# Recognition of a DUF2383 protein by a helical minibinder

Target, a DUF2383 domain-containing protein from Verrucomicrobiaceae: MNTETRNCVSACNKLLRGEISAIETYQQALEKFADSPHRATIDQILDDHRKSADALRKHIADMGGTADTESGLWGQFAKAVEGTAKLMGDGPAIAALKQGEEHGISEYKEAINDPGVMAEAKVMYRDTLIPRLQKHIAVLEALPT

Starting binder: SSLADILYGLKLAKKIYREVDKVIKNHYAAVANGEEDGDDEDGTVYSDEKIEALKKRRKILKKLIKETIAYLQ

Predicted starting complex, target first:
């Protein structure tokens, strides 16, 4: 694998770690929302993050890279924040999830500006993956708390 | 993960630490004024079980923040 492909795989794995972190954080949030009218909404967002992670895994594999399996240090923070916020009520729990979505958008925007990322991947980030995160923010903002 | 992720995570952990600390302090101030546990999640006074869970979360956050700052030095 040449240096340019290795750099693209590294950038895509950073995004994948972000999506794995989101999956873990929403799974944790479902412990609070299991019997809530919000449950279906939280489940749908979790499923969207699984789809986004799968798209990133496919792209890494197509480049001949190895997909990361762990969310890393960002995941530790995201879970610690959500695990605390959810004890303070629906509002703080939902706000913490929204902050994670906003962070995810900033990560995809950085990747779009990275010359080491393939043009077709940037189209997917802009046209499919970022719009999902924007939808998640809007949906979370609309939840009654 | 990258240094930027660690710094952002630390920022969020410090923010939520301040929020949980405020909730705990408001709880004890309200109890001192004779208020009782409310029925909704927006109440100032919490059950004994809930306030102990919040104090445990505050301790976990403080440890994570302290260890992260030490790691960065």
């Amino acid at each position: 694998m040449n240096t340019e492909t290795r750099n693209c795989v590294s950038a895509c794995n950073k995004l994948l770690r972000g999506e794995i972190s989101a999956i873990e954080t929403y799974q944790q949030a479902l412990e609070k929302f299991a019997d809530s009218p919000h449950r279906a909404t939280i489940d749908q967002i979790l499923d969207d993050h699984r789809k986004s992670a799968d798209a990133l895994r496919k792209h890494i594999a197509d480049m001949g890279g190895t997909a990361d399996t762990e969310s890393g240090l960002w995941g530790q923070f995201a879970k610690a924040v959500e695990g605390t916020a959810k004890l303070m009520g629906d509002g703080p729990a939902i706000a913490a999830l929204k902050q994670g979505e906003e962070h995810g958008i900033s990560e995809y925007k950085e990747a779009i500006n990275d010359p080491g990322v393939m043009a077709e991947a940037k189209v997917m980030y802009r046209d499919t993956l970022i719009p999902r995160l924007q939808k998640h923010i809007a949906v979370l903002e609309a939840l009654p708390t | 993960s990258s240094l930027a992720d660690i710094l952002y995570g630390l920022k969020l952990a410090k923010k939520i630490y301040r929020e949980v600390d405020k909730v705990i302090k408001n709880h004890y101030a309200a109890v001192a004024n004779g208020e009782e546990d409310g029925d909704d999640e927006d109440g100032t006074v919490y059950s004994d079980e809930k306030i102990e869970a919040l104090k445990k979360r505050r301790k976990i956050l403080k440890k994570l923040i302290k260890e992260t700052i030490a790691y960065l030095q």

The site was a largely hydrophobic helical surface running from Leu73 to Met88 of the target, with His103 and Glu107 alongside. The 73-residue binder laid two helices across it. Below, residues in three-letter form are the target's unless assigned to the binder, and all substitutions are in the binder.

The structures and all effects on binding were computed rather than measured. Each candidate was compared with the baseline, the best design up to that point.

## The patch from Thr84 to Met88

The first candidate changed arginine 57 to glutamine in the second helix. The arginine lay against Gly83, Thr84 and Leu87, hydrogen-bonding to Thr84 and the Ala80 backbone. The substitution was predicted to be tolerated, without displacing the baseline. Glutamine kept these contacts except the Ala80 bond, suggesting that neither that bond nor the charge was essential.

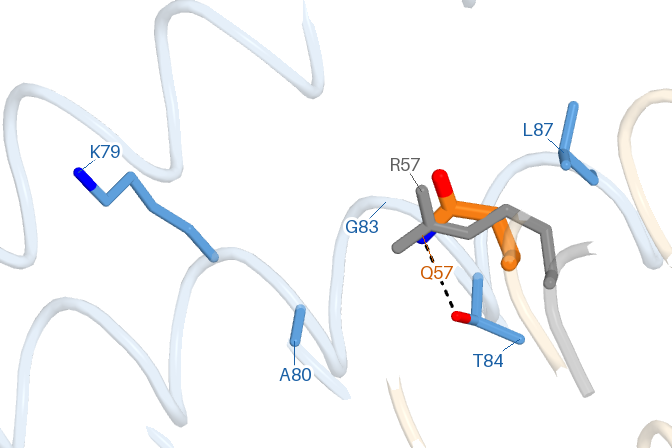
Arginine 57 to glutamine near Ala80, Thr84 and Leu87, with the old side chain gray, the new one orange and the target's residues blue. Throughout, dashed lines are the polar contacts of just the one model drawn; only those that persist from model to model count as bonds in the text.

Valine 23 to isoleucine enlarged a first-helix residue resting on Met88. The calculation was indifferent, and valine stayed. Isoleucine still met Met88 while the binder's Val20 lost it, so the extra carbon may simply have redistributed the packing.

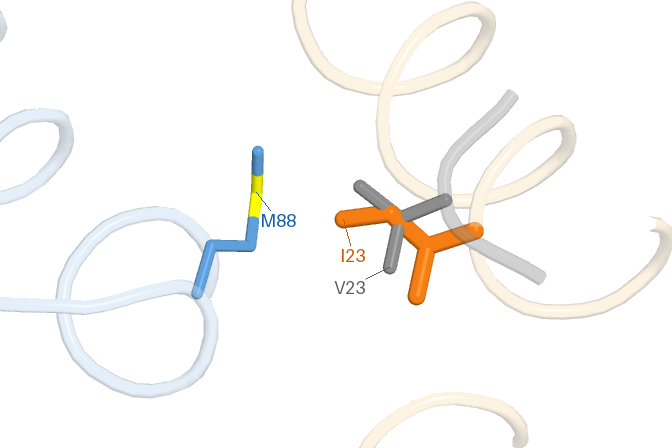
Valine 23 to isoleucine beside Met88.

The next candidate combined tyrosine 8 to arginine, leucine 54 to tyrosine and arginine 57 to tyrosine. Position 8 had leaned on Trp74 and His103, position 54 on Leu87, and position 57 on the stretch around Thr84. The set was strongly disfavored by the calculation and dropped. No reliable pose emerged, leaving the cause unresolved.

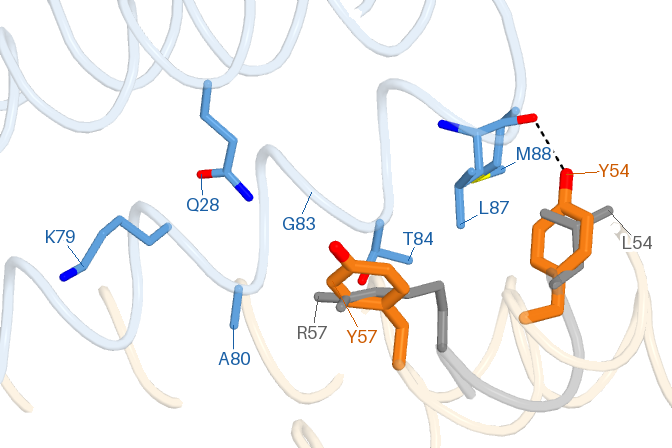
Arginine 57 to tyrosine and leucine 54 to tyrosine near Thr84, Leu87 and Met88.

Alanine 53 to proline, leucine 54 to phenylalanine and arginine 57 to glutamate altered neighbors that all faced Leu87, the alanine only grazing it. This candidate was far inferior by the score and was discarded. Phenylalanine reached Met88 and glutamate bonded to Thr84, but first-helix contacts with Trp74, Ala85 and Met88 disappeared. Proline, lacking a backbone NH, may have strained the helix, although its effect was not isolated.

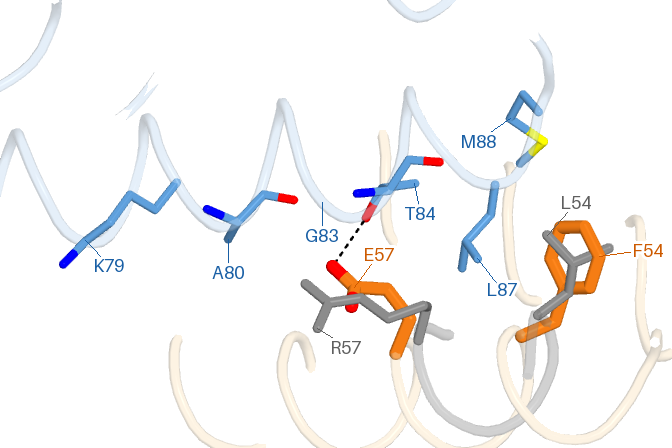
Arginine 57 to glutamate and leucine 54 to phenylalanine against Thr84, Leu87 and Met88.

## The ends of the interface

Near the amino terminus, one candidate joined serine 1 to glycine, aspartate 5 to alanine and isoleucine 6 to histidine. The serine had no steady partner, the aspartate hydrogen-bonded to His103 close to the like-charged Glu107, and the isoleucine touched Leu73. The trio was predicted to bind much more weakly and was set aside. Histidine retained Leu73, but alanine only brushed Trp74. Losing the His103 bond or making position 6 more polar could have contributed.

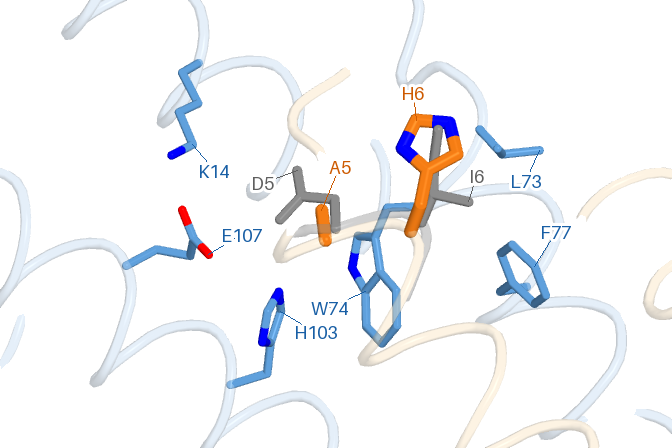
Aspartate 5 to alanine and isoleucine 6 to histidine near Leu73, Trp74, His103 and Glu107.

Leucine 54 to tyrosine was then tested alone, at the contact with Leu87. It was about neutral by the score and was not adopted. Tyrosine added Met88 and a hydrogen bond to the Leu87 backbone, while the binder's Val20, Val23 and Lys50 each lost packing. The ring apparently gained at its neighbors' expense.

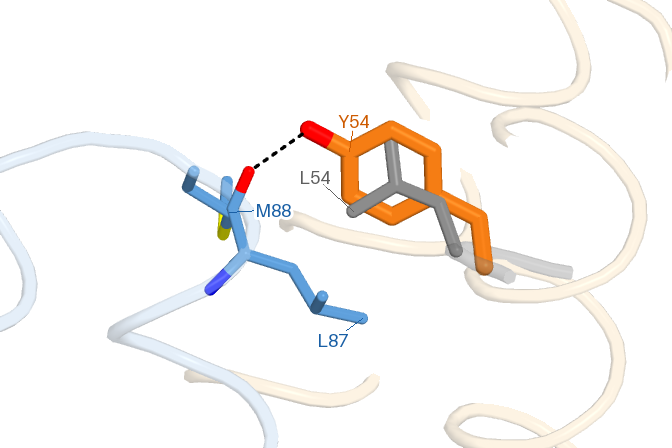
Leucine 54 to tyrosine beside Leu87 and Met88.

Tyrosine 46 to leucine replaced a loop residue with no persistent target contact. Predicted binding hardly changed, and tyrosine remained. Leucine found no partner either, and the binder's Ile16 and Val23 slipped off Met88 at no evident cost.

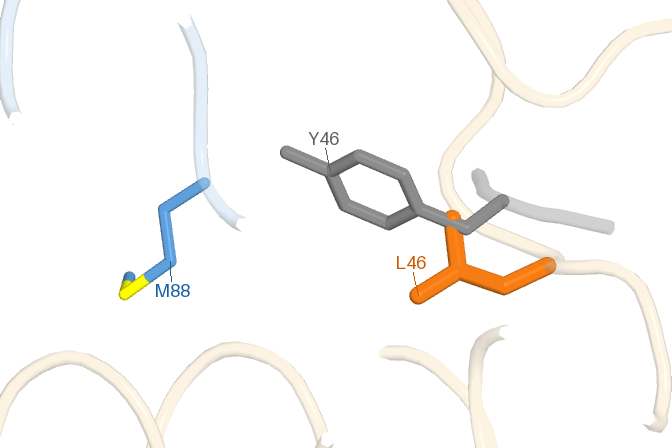
Tyrosine 46 to leucine near Met88.

Along the first helix, leucine 10 to isoleucine accompanied glutamate 19 to aspartate and valine 20 to phenylalanine. The leucine had skimmed Phe77 and the glutamate Met88, whereas the valine sat against Thr84 and Met88. The combination was predicted to be severely damaging and was abandoned. Crowding by phenylalanine was plausible, but there was no trustworthy pose to confirm it.

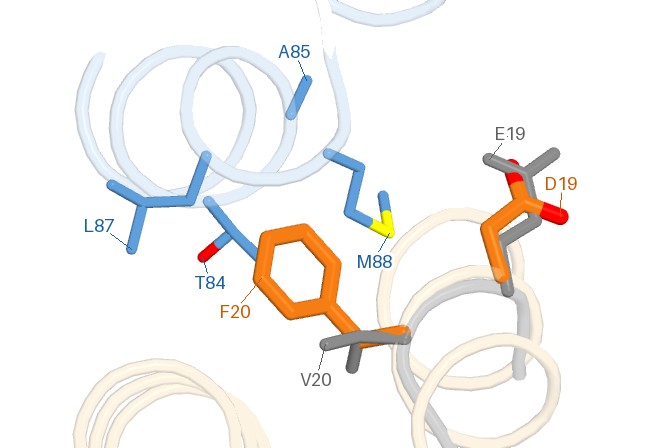
Valine 20 to phenylalanine and glutamate 19 to aspartate, laid onto the earlier pose near Thr84 and Met88.

Another candidate carried aspartate 5 to glycine, glutamate 41 to aspartate and arginine 57 to lysine. The aspartate had bonded to His103 and the arginine to Ala80 and Thr84, while the loop glutamate had no steady contact. These substitutions were predicted to destabilize the complex greatly, and none was kept. Lysine preserved the packing and charge but not the hydrogen bonds, and glycine lost the His103 bond. Either loss, or glycine's poor helix propensity, might have mattered.

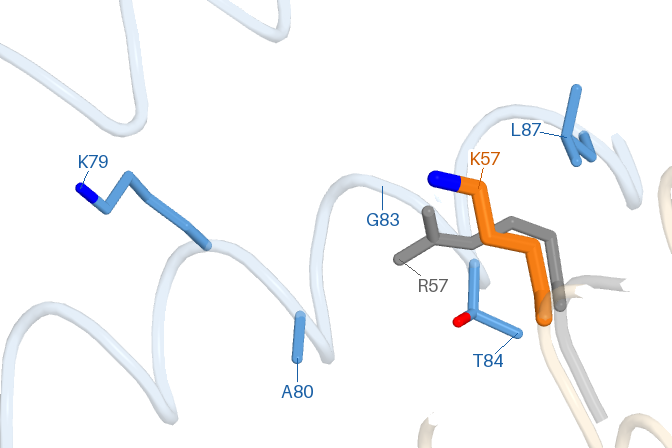
Arginine 57 to lysine over Ala80, Thr84 and Leu87.

## Around Val81 and Leu87

Isoleucine 16 to threonine altered a first-helix residue nestled among Val81, Thr84, Ala85 and Met88. It was favored by the calculation and became the baseline. Threonine touched only Val81 and Thr84. A smaller branched side chain may have let the helix sit more comfortably, though the contacts alone did not explain the gain.

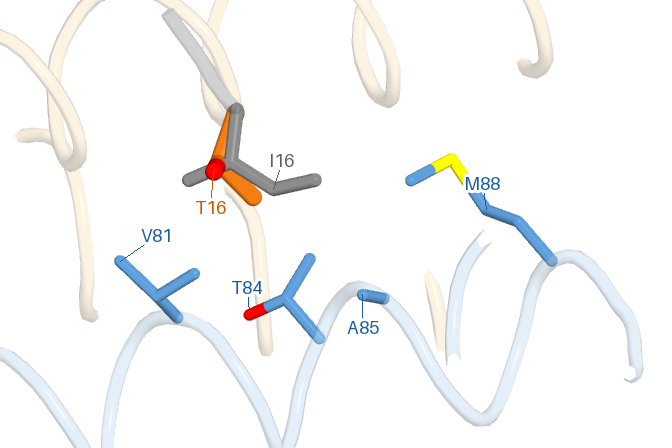
Isoleucine 16 to threonine among Val81, Thr84, Ala85 and Met88.

On this baseline came aspartate 5 to phenylalanine, alanine 53 to glycine and leucine 54 to glutamate. The aspartate lay near Glu107, and the other two bordered Leu87. The candidate was predicted to bind far more weakly and was rejected. The binder adopted a different pose, with phenylalanine against residues including Tyr26 and Leu97, and positions 53 and 54 out of contact. Removing nonpolar cover from Leu87 while offering a ring elsewhere may have driven the move.

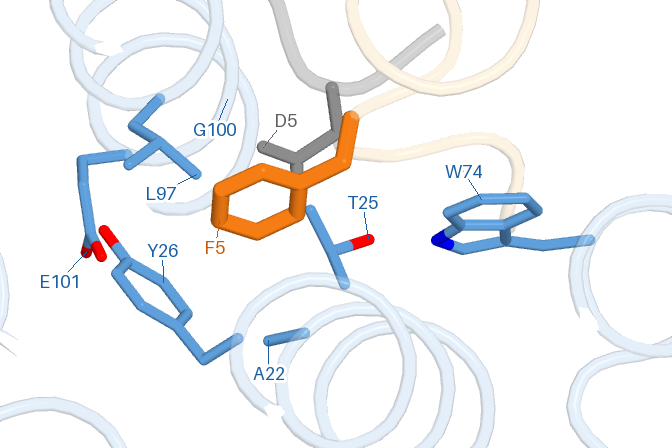
Aspartate 5 to phenylalanine near Ala22, Tyr26 and Leu97, with the old binder laid onto the new pose.

Leucine 54 to tyrosine, at the Leu87 contact, was retested with threonine 16 present. Here it was inferior by the score, so leucine stayed. Tyrosine again reached Met88 and the Leu87 backbone, while the binder's Glu19, Val23 and Lys50 lost packing. The trade resembled the earlier one, and the contacts left its greater cost unclear.

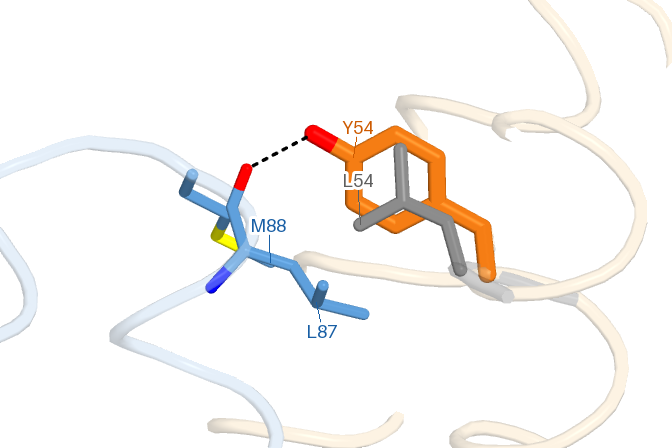
Leucine 54 to tyrosine against Leu87 and Met88.

Leucine 12 to methionine, alanine 13 to valine and leucine 54 to histidine were applied together. The original residues had respectively touched Trp74, grazed Phe77 and Val81, and rested on Leu87. The calculation disfavored them heavily, and the baseline stood. Methionine added Val81 and Gln99, valine pressed on Phe77 and histidine kept Leu87, but the binder's Lys50 lost Leu87 and its Val20 lost Met88. Added bulk may have shifted the helices.

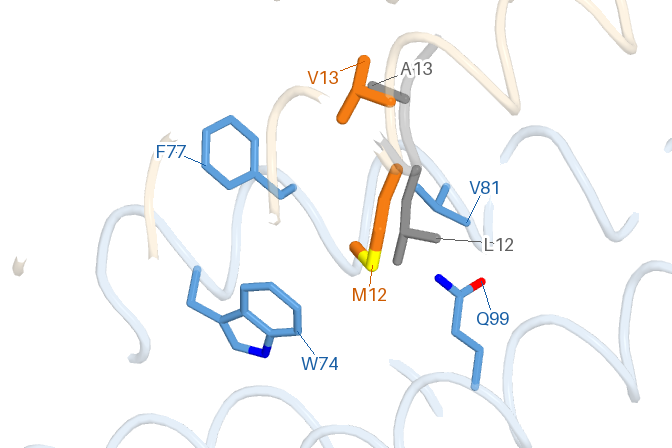
Leucine 12 to methionine and alanine 13 to valine near Trp74, Phe77, Val81 and Gln99.

## The loop and the second helix

Threonine 44 to glutamine changed a loop position without a regular target partner. It was predicted to be tolerated but was not carried forward. Glutamine likewise made no lasting contact, which probably explained the indifference.

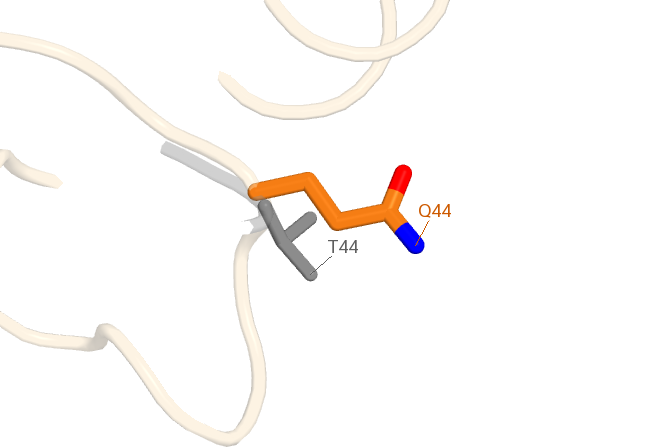
Threonine 44 to glutamine, with no target residue close enough to draw.

Leucine 61 to asparagine replaced a second-helix side chain lying on Ala80 and Thr84. It was predicted to destabilize the complex, and leucine was retained. Asparagine hydrogen-bonded to Thr84 but gave up the packing, evidently a poor exchange on this largely nonpolar surface.

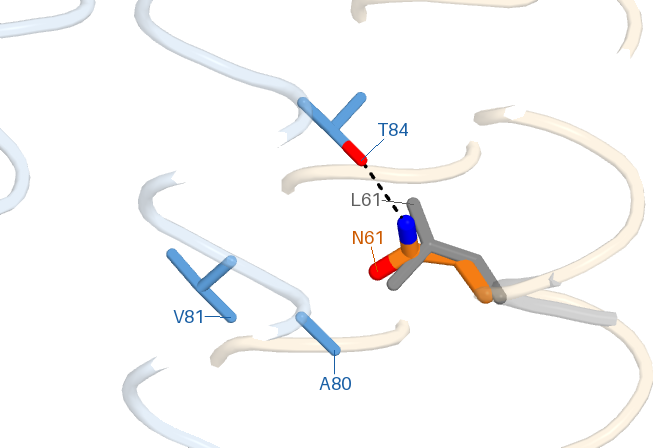
Leucine 61 to asparagine near Ala80, Val81 and Thr84.

Valine 20 to alanine was combined with isoleucine 51 to leucine and arginine 57 to glutamine. The valine had contacted Thr84 and Met88, the isoleucine nothing consistently, and the arginine Ala80, Gly83, Thr84 and Leu87. The set was predicted to be advantageous, and all three entered the baseline. Alanine scarcely reached the target, leucine stayed clear, and glutamine kept the Thr84 bond. Elsewhere, the binder's Leu10 settled on Phe77 and its Ser1 backbone bonded to Glu110, while Lys50 of the binder lost its bond to Leu87. Reduced bulk may have improved the seating, but no single substitution could be credited.

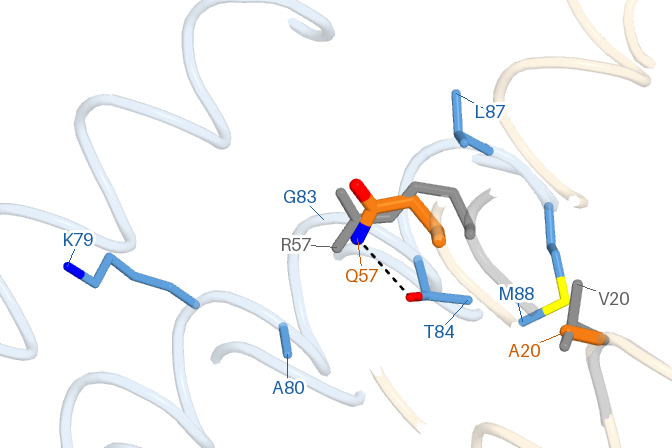
Arginine 57 to glutamine and valine 20 to alanine near Thr84, Leu87 and Met88.

Glutamate 41 to aspartate shortened a loop residue that now formed a salt bridge with Lys32, near the like-charged Asp90. The calculation showed no real preference, and glutamate remained. Aspartate reproduced both interactions, suggesting that length mattered little here.

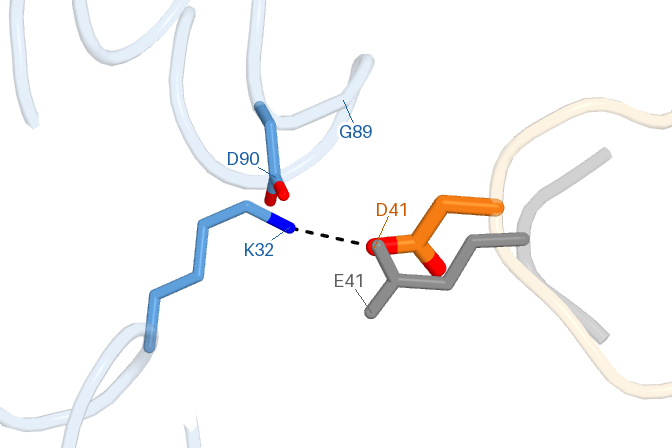
Glutamate 41 to aspartate near Lys32 and Asp90.

## The interface as a whole

The best design carried threonine 16, alanine 20, leucine 51 and glutamine 57. It had a confidently modelled interface and was far superior to the starting binder by the score.

Final binder: SSLADILYGLKLAKKTYREADKVIKNHYAAVANGEEDGDDEDGTVYSDEKLEALKKQRKILKKLIKETIAYLQ

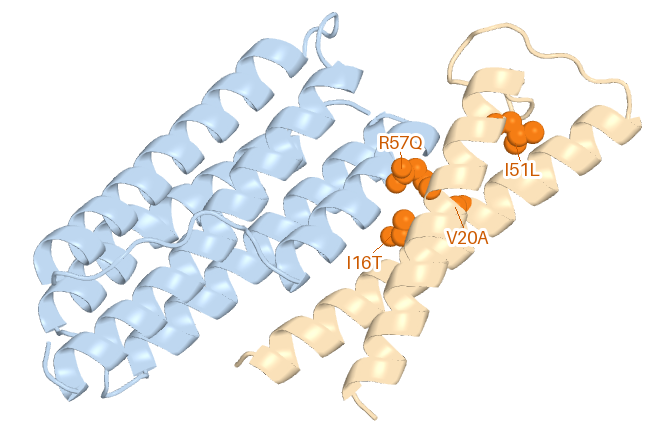
The final complex, with the target pale blue, the binder pale orange and the side chains that differ from the start as orange spheres.

The predictions favored nonpolar cover along the target helix. The binder's Ile6 met Leu73, its Tyr8 and Leu12 met Trp74, and its Leu10, Ala13, Leu64 and Thr68 surrounded Phe77, although none was varied alone. Better supported were leucine at 61, where a polar replacement was disfavored, and leucine at 54, where tyrosine never helped.

Facing Val81, Thr84 and Met88, the calculation preferred modest side chains: threonine at 16 and, less certainly, alanine at 20. Position 57 was well served by glutamine or arginine, both of which packed on Leu87 and hydrogen-bonded to Thr84. Aspartate 5, finally paired with Lys14 and His103, appeared worth keeping, though it was only replaced in combinations. Single loop substitutions made little difference.

The predictions argued against extra bulk beside Leu87 and Met88, against trading nonpolar packing for a hydrogen bond and, more tentatively, against proline or glycine within the helices.